# Reviewing a minibinder against an archaeal glutaredoxin family protein

The target was a glutaredoxin family protein from a Candidatus Woesearchaeota archaeon, possibly a single domain of the full protein.

Target sequence: MIAKKITVYGAVSCPWCVKLKDWLESKKVKFTYVDVAKPENQAKVVEMAQKSGQMGIPVTIIDDDEVIIGFDRDKITKLAGIN

Starting minibinder, 93 residues: QSERERERRRARLRERLADSAIRAQAAAVERRGGEGADQTFFVGAIYRNRPDVSLRFLIELIAVVAARLSPDDAAPFYRVIEEGERELREIEQ

Backbone model:
């Protein structure tokens, strides 16, 4: 079985982002976290906006393909195969 | 123009661009019928008063989102981009 690549874009000042990060950690899910507040991540934030068509966070991208806007536990669970 | 004056101009431009990014995001949310709005946070607020945020990055963010709007909804954002690019060139002279 091949593990899904999960990338989460967020910031500590974003309460929904904190909840999403904590939720994935509680589920023992491996993911990459991109802190949008860090200046070194500005190019990655443009990429997030290009893929999602918008600038709200959190954004979750699964296998560089499925884009999930906001803290949508049901959609992330389904598309990432959590549980 | 002095370096202090350039920095004041950069700060004012950053604030205007960040505010425009927030408005572009609001327009994108309305186009989707409000879906996901109550579960998201707009990045523009993070960047508004940050001198380490590139002005060209803010312009690019606005452009990416404006391209997803209808022509009528996008028009004011393209004006913001054009004016922002012109002012940035003037600051950098």
């Amino acid at each position: 079985m091949i593990a899904k690549k999960i990338t989460v874009y967020g910031a500590v000042s974003c309460p929904w982002c904190v909840k999403l990060k904590d939720w994935l950690e509680s589920k023992k899910v491996k993911f990459t976290y991109v802190d949008v507040a860090k200046p070194e991540n500005q190019a990655k934030v443009v990429e997030m906006a290009q893929k999602s068509g918008q600038m709200g966070i959190p954004v979750t991208i699964i296998d560089d393909d499925e884009v999930i806007i906001g803290f949508d536990r049901d959609k992330i669970t389904k598309l990432a195969g959590i549980n | 123009q002095s370096e202090r004056e350039r920095e004041r101009r950069r700060a004012r431009l950053r604030e205007r661009l960040a505010d425009s990014a927030i408005r572009a995001q609001a327009a994108a949310v309305e186009r989707r019928g409000g879906e996901g709005a109550d579960q998201t946070f707009f990045v523009g607020a993070i960047y508004r008063n940050r001198p380490d945020v590139s002005l060209r990055f803010l312009i690019e963010l606005i452009a990416v989102v404006a391209a997803r709007l209808s022509p009528d909804d996008a028009a004011p954002f393209y004006r913001v981009i054009e004016e922002g690019e012109r002012e940035l060139r003037e600051i950098e002279q």

The site centered on the target loop from G53 to I57. It also took in the target's C14, W16, G70 and F71, the loop residues V36 and A37, and a helical face running from Q42 to Q50. All structures and binding outcomes described here were computed predictions, not measurements. Each variant was made from the working design, the best at that point, and compared with it.

## F57N and R68Q

This pair was predicted to destabilize the complex and was dropped. In the binder's third helix, F57 had lain against target Q42, V45 and V46, whereas asparagine reached only Q42. Binder Q68 lacked arginine's hydrogen bond to the backbone of target Q50, and binder L61 lost target M55. Uncovering the hydrophobic valines was probably the greater cost.

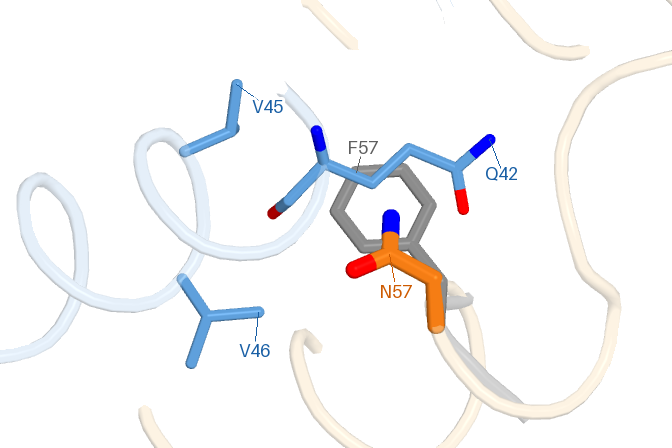
F57N beside target Q42, V45 and V46, with the old side chain gray, the new one orange and target residues blue. In every panel, a dashed line is a polar contact in that particular model; some don't hold up in repeat predictions, and the text doesn't count them.

## F42D and R50Q

With these loop changes, the variant was expected to be a stronger binder, and it became the working design. Binder position 42 only grazed target M55 before and after, and glutamine preserved arginine's hydrogen bond to the backbone of target A37. Binder D52 lost contact with target P39. These contacts did not explain the gain.

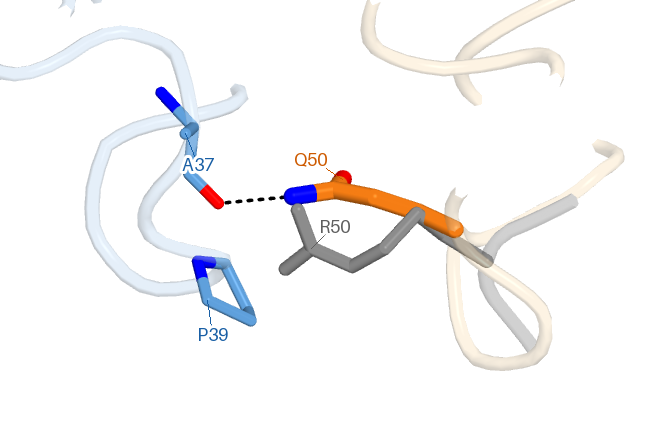
R50Q near target A37 and P39.

## S54E and R68K

Predicted stability stayed about the same, so neither change was kept. Binder loop residue E54 rested against target Q42, which serine had only brushed. Binder K68 stayed beside target G53 but gave up the backbone hydrogen bond to target Q50, and binder L61 lost target V46. The differences were either minor or offset one another.

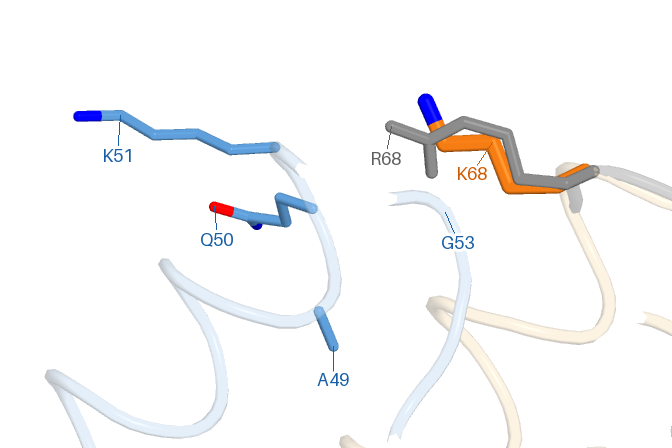
R68K with target A49, Q50, K51 and G53.

## Y47R and R68A

This variant was expected to be a much weaker binder and was discarded. Y47, in the binder's second helix, had hydrogen-bonded to the backbone of target V36, which arginine scarcely reached. Binder A68 lost the bond to target Q50. Binder R32 gained target I69, but binder Q39 lost target W16 and F71, suggesting a disturbance that spread beyond the changed positions.

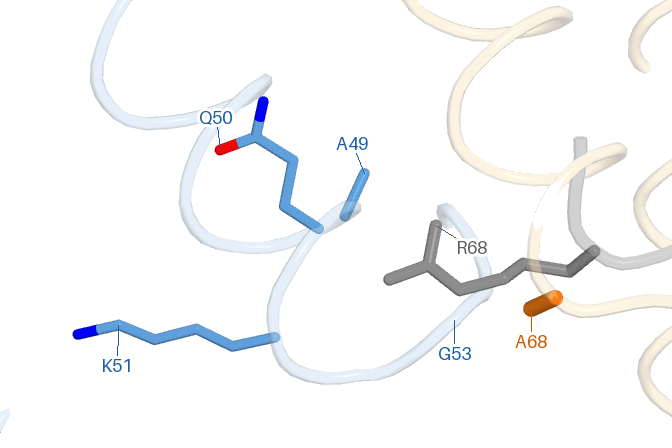
R68A alongside target A49, Q50, K51 and G53.

## Q25H and V65S

Together these were predicted to destabilize the complex greatly, and the working design stood. In the binder's first helix, H25 retained glutamine's contacts with target M55 but not its hydrogen bond to target Q54. In the third helix, serine surrendered nearly all of valine's packing against target Q54 and M55. A small polar residue plausibly suited the methionine poorly, though either change could have been responsible.

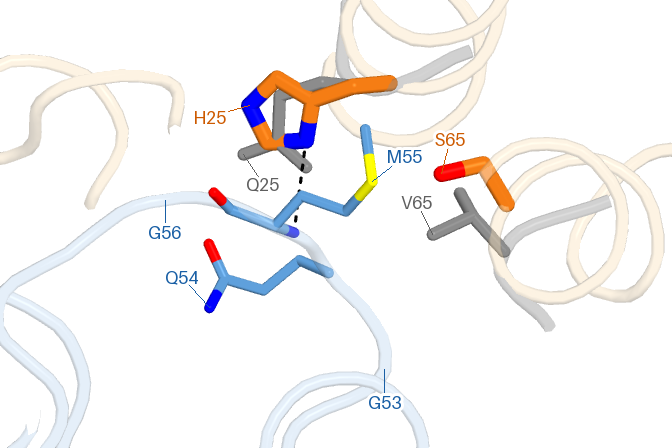
Q25H and V65S around target G53, Q54, M55 and G56.

## Q25E and F41T

The variant was expected to bind about as well as the working design and was not adopted. Binder E25 traded a hydrogen bond to target Q54 for one to the backbone of target G56, while binder R32 took up bonding to Q54. In the binder loop, T41 lost phenylalanine's packing against target I57 but kept the backbone bond to it, which may explain why a smaller residue was tolerated.

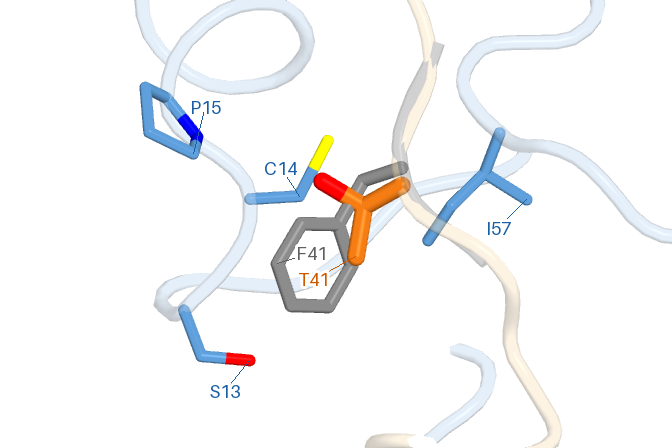
F41T next to target S13, C14, P15 and I57.

## V53Y and L61I

A large destabilization was predicted, and both changes were rejected. Binder loop residue Y53 made extensive new contacts, including hydrogen bonds to the backbones of target V36 and K38. In the third helix, I61 kept target M55 but exchanged target V45 and V46 for A49. Accommodating the bulky tyrosine may have strained the fit, but the contacts established no cause.

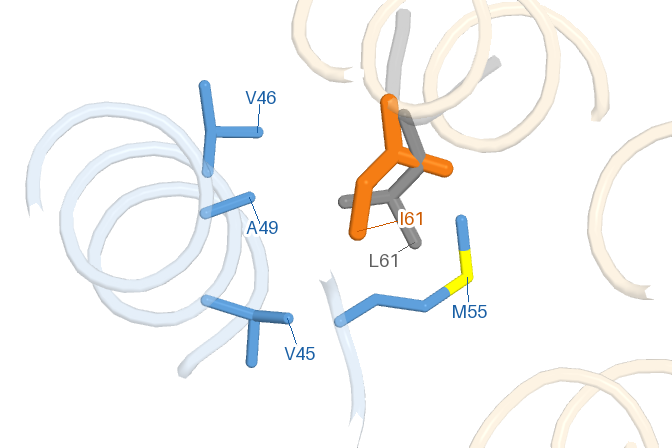
L61I among target V45, V46, A49 and M55.

## Q25N and F41M

These changes were predicted to stabilize the complex, and both entered the working design. The shorter binder N25 kept the bond to the backbone of target M55, while touching target Q54 without a hydrogen bond. Binder M41 lay against target S13 and C14 and held the backbone bond to target I57, though no longer packing against it.

Elsewhere, binder E35 gained a salt bridge with target K75, while binder D38, I46 and V65 lost contacts with target W16, A37 and Q54, respectively. Flexible methionine may have fitted better than a rigid ring, but neither change was tested alone.

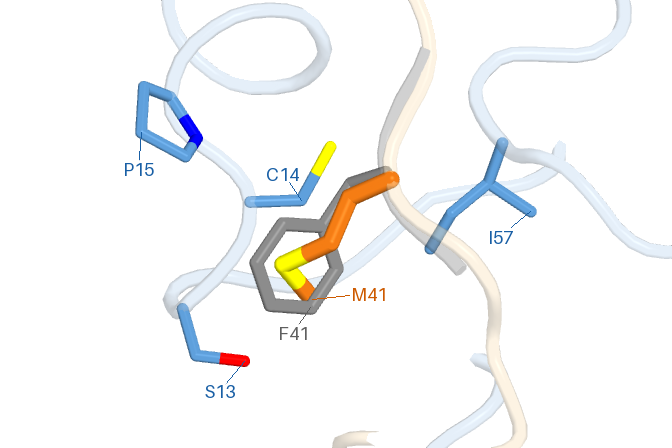
F41M beside target S13, C14, P15 and I57.

## M41I and L61F

The result was expected to be a far weaker binder and was set aside. Binder I41 kept target C14 and the backbone bond to target I57 but lost target S13. Binder F61 contacted target V45, A49 and M55, where leucine had met V46 and M55. Since the similarly branched threonine had been tolerated at binder position 41, crowding by the new ring seemed the likelier cause.

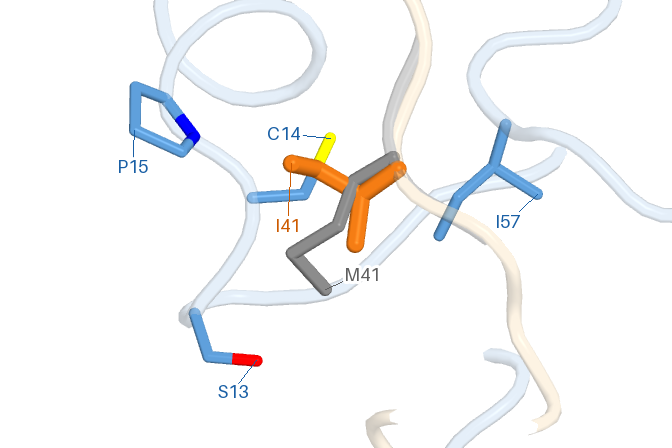
M41I with target S13, C14, P15 and I57.

## R9K and F57Y

This combination was predicted to destabilize the complex and was not retained. Position 9, in the binder's first helix, had no lasting target contact with either residue. Binder Y57 covered target Q42, V45 and V46 as phenylalanine had, but binder Q50 lost its bond to target A37. The added hydroxyl may have been awkward beside this partly hydrophobic patch.

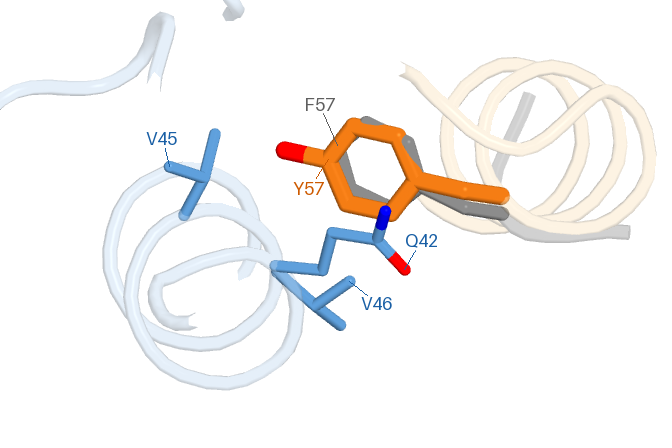
F57Y against target Q42, V45 and V46.

## A21S and Q39R

Little change in stability was predicted, leaving the working design in place. S21, in the binder's first helix, still touched target M55. Binder loop residue R39 lost target G70 but preserved contact with target W16 and F71, including the backbone bond to F71. Arginine's long aliphatic stem presumably stood in for glutamine's.

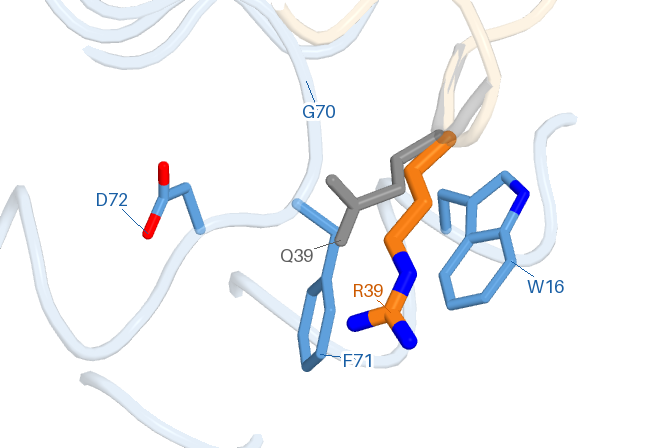
Q39R near target W16, G70, F71 and D72.

## S54N and L61I

This variant was expected to be neither a stronger nor a weaker binder and was passed over. Binder N54 remained at the fringe of target Q42, and binder I61 kept target M55 while losing V46. Tolerance of isoleucine here pointed toward V53Y as the earlier problem, although the working design had changed in between.

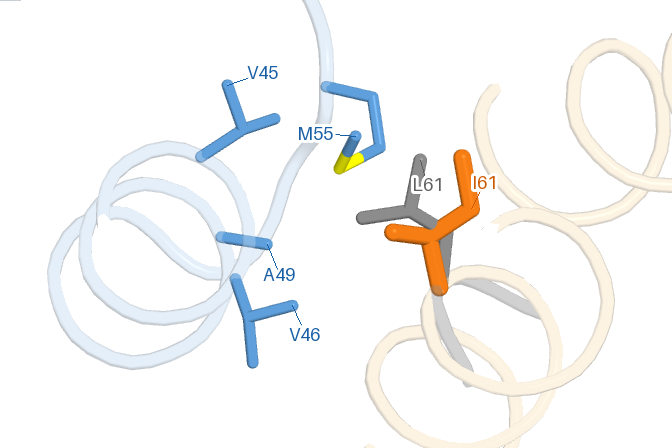
L61I beside target V45, V46, A49 and M55.

## A21I and E35D

The complex was predicted to be about equally stable, and neither change was carried forward. Binder I21 maintained contact with target M55. The shorter loop residue D35 lost the salt bridge to target K75 but also escaped the nearby negative charge of target D72. Those effects may have balanced, perhaps helped by new contacts from binder I46, D52 and V53.

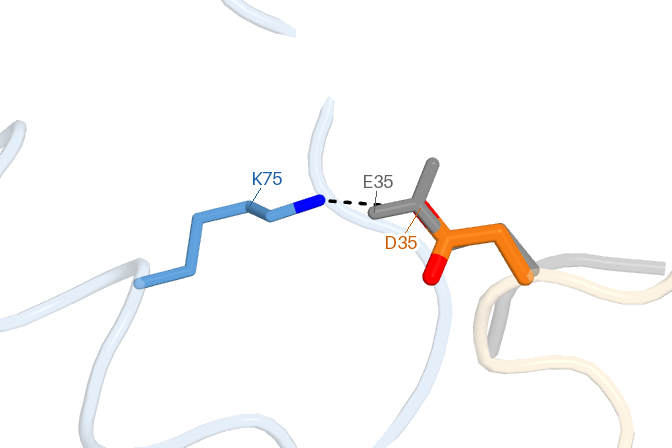
E35D and target K75.

## V29I and R68Q

Expected binding was essentially unchanged, so the working design remained. Position 29, in the binder's first helix, only skimmed target Q54 with either side chain. Binder Q68 again lost the hydrogen bond to target Q50. Its apparent harmlessness here supported F57N as the main liability in the first variant.

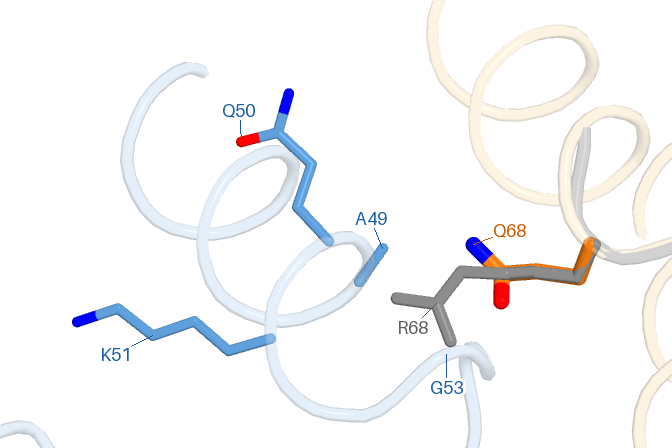
R68Q near target A49, Q50, K51 and G53.

## T40V and R68L

These changes were predicted neither to stabilize nor to destabilize the complex and were left out. Binder loop residue V40 sat against target G56 and I57 like the similarly shaped threonine, suggesting the hydroxyl was dispensable. Binder L68 kept target G53 without bonding to target Q50. The salt bridge from binder E35 also disappeared, at no evident net cost.

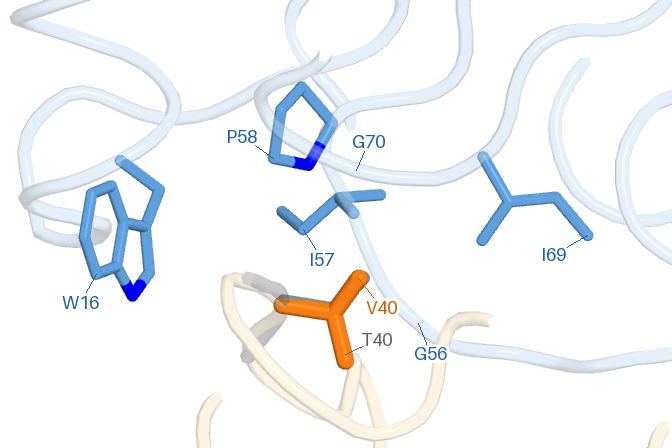
T40V among target W16, G56, I57, P58, I69 and G70.

## Y47L and L61A

A weaker binder was expected from this pair, which was dropped. Binder L47 touched target Q42 but had no hydroxyl to bond with the backbone of target V36. Binder A61 kept target M55 and lost V46, and binder Q50 lost its bond to target A37. New contacts from binder R32 and V43 apparently failed to compensate.

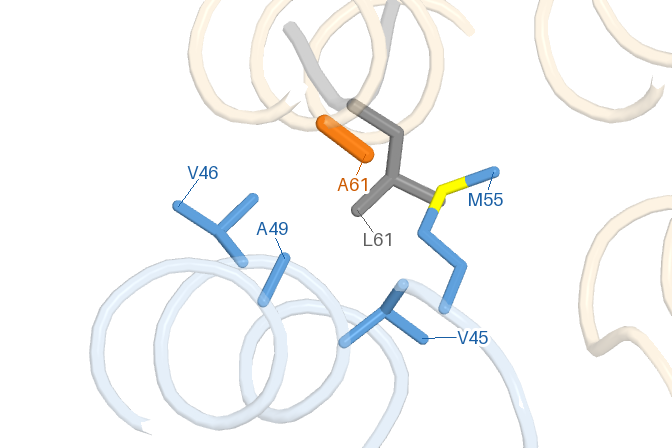
L61A with target V45, V46, A49 and M55.

## D42Y and Q50E

These loop changes were predicted to destabilize the complex severely and were rejected. Binder Y42 settled against target M55, which aspartate had hardly reached, while binder N25 lost target Q54. Binder E50 no longer bonded to the backbone of target A37. Unlike arginine and glutamine, charged glutamate cannot donate a side-chain hydrogen bond to a carbonyl, a plausible contributor to the loss.

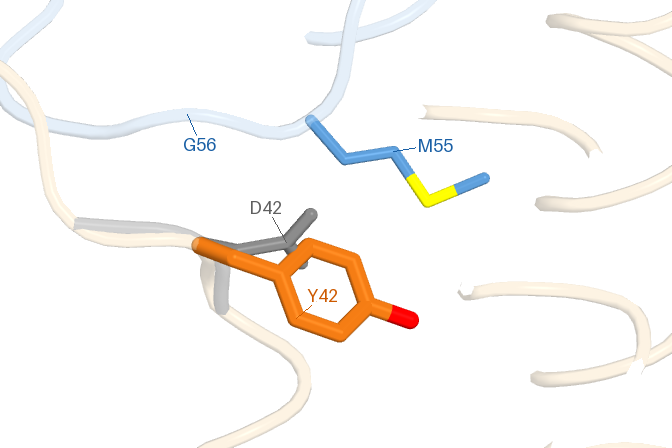
D42Y next to target M55 and G56.

## N25H and D42S

The variant was expected to be a weaker binder, and the working design was retained. Binder H25 lost asparagine's packing and its bond to the backbone of target M55, while binder S42 stayed peripheral. Binder Q39 lost its backbone bond to target F71, and binder E35 its salt bridge. Both variants with histidine at position 25 had fared poorly, suggesting an ill-fitting ring.

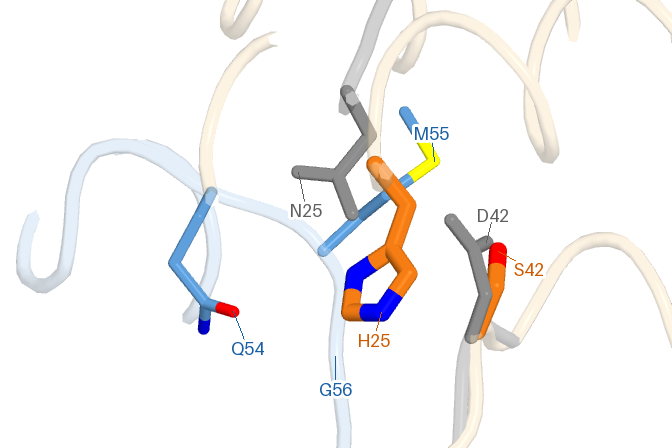
N25H and D42S around target Q54, M55 and G56.

## The final design: Q25N, F41M, F42D and R50Q

The best design carried these four changes. It was expected to be a much stronger binder than the start, and its interface was predicted with confidence.

Final sequence: QSERERERRRARLRERLADSAIRANAAAVERRGGEGADQTMDVGAIYRNQPDVSLRFLIELIAVVAARLSPDDAAPFYRVIEEGERELREIEQ

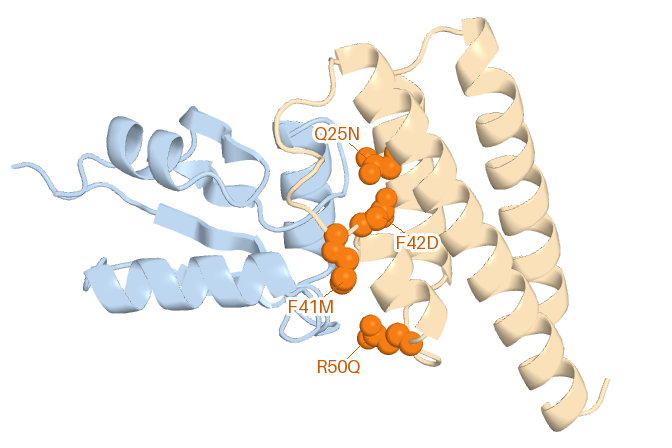
The whole final complex, with the target pale blue, the binder pale orange and side chains that differ from the start as orange spheres.

## What this target wanted from a binder

The predictions favored backbone pairing of binder Q39, M41 and V43 with target F71, I57 and M55, respectively, and enclosure of target M55 by binder A21, N25, V43, L61 and V65. Because changes came in pairs, individual side-chain preferences remained inferences.

On the binder, the favored pattern was asparagine at 25 with methionine at 41, aspartate at 42, and hydrogen-bond donors, tyrosine at 47 and glutamine at 50, facing the backbone of target V36 and A37. The third helix did best with hydrophobic residues: phenylalanine at 57, a leucine-sized side chain at 61 and valine at 65. Binder positions 21, 29, 35, 39, 40, 54 and 68 accepted at least some substitutions with little predicted effect.

The predictions argued against histidine at binder position 25, glutamate at 50, replacing Y47, added polarity at 57 or 65, and a much larger or smaller residue at 61. They also disfavored the variants with tyrosine at 42 or 53, where extra contact accompanied much weaker expected binding.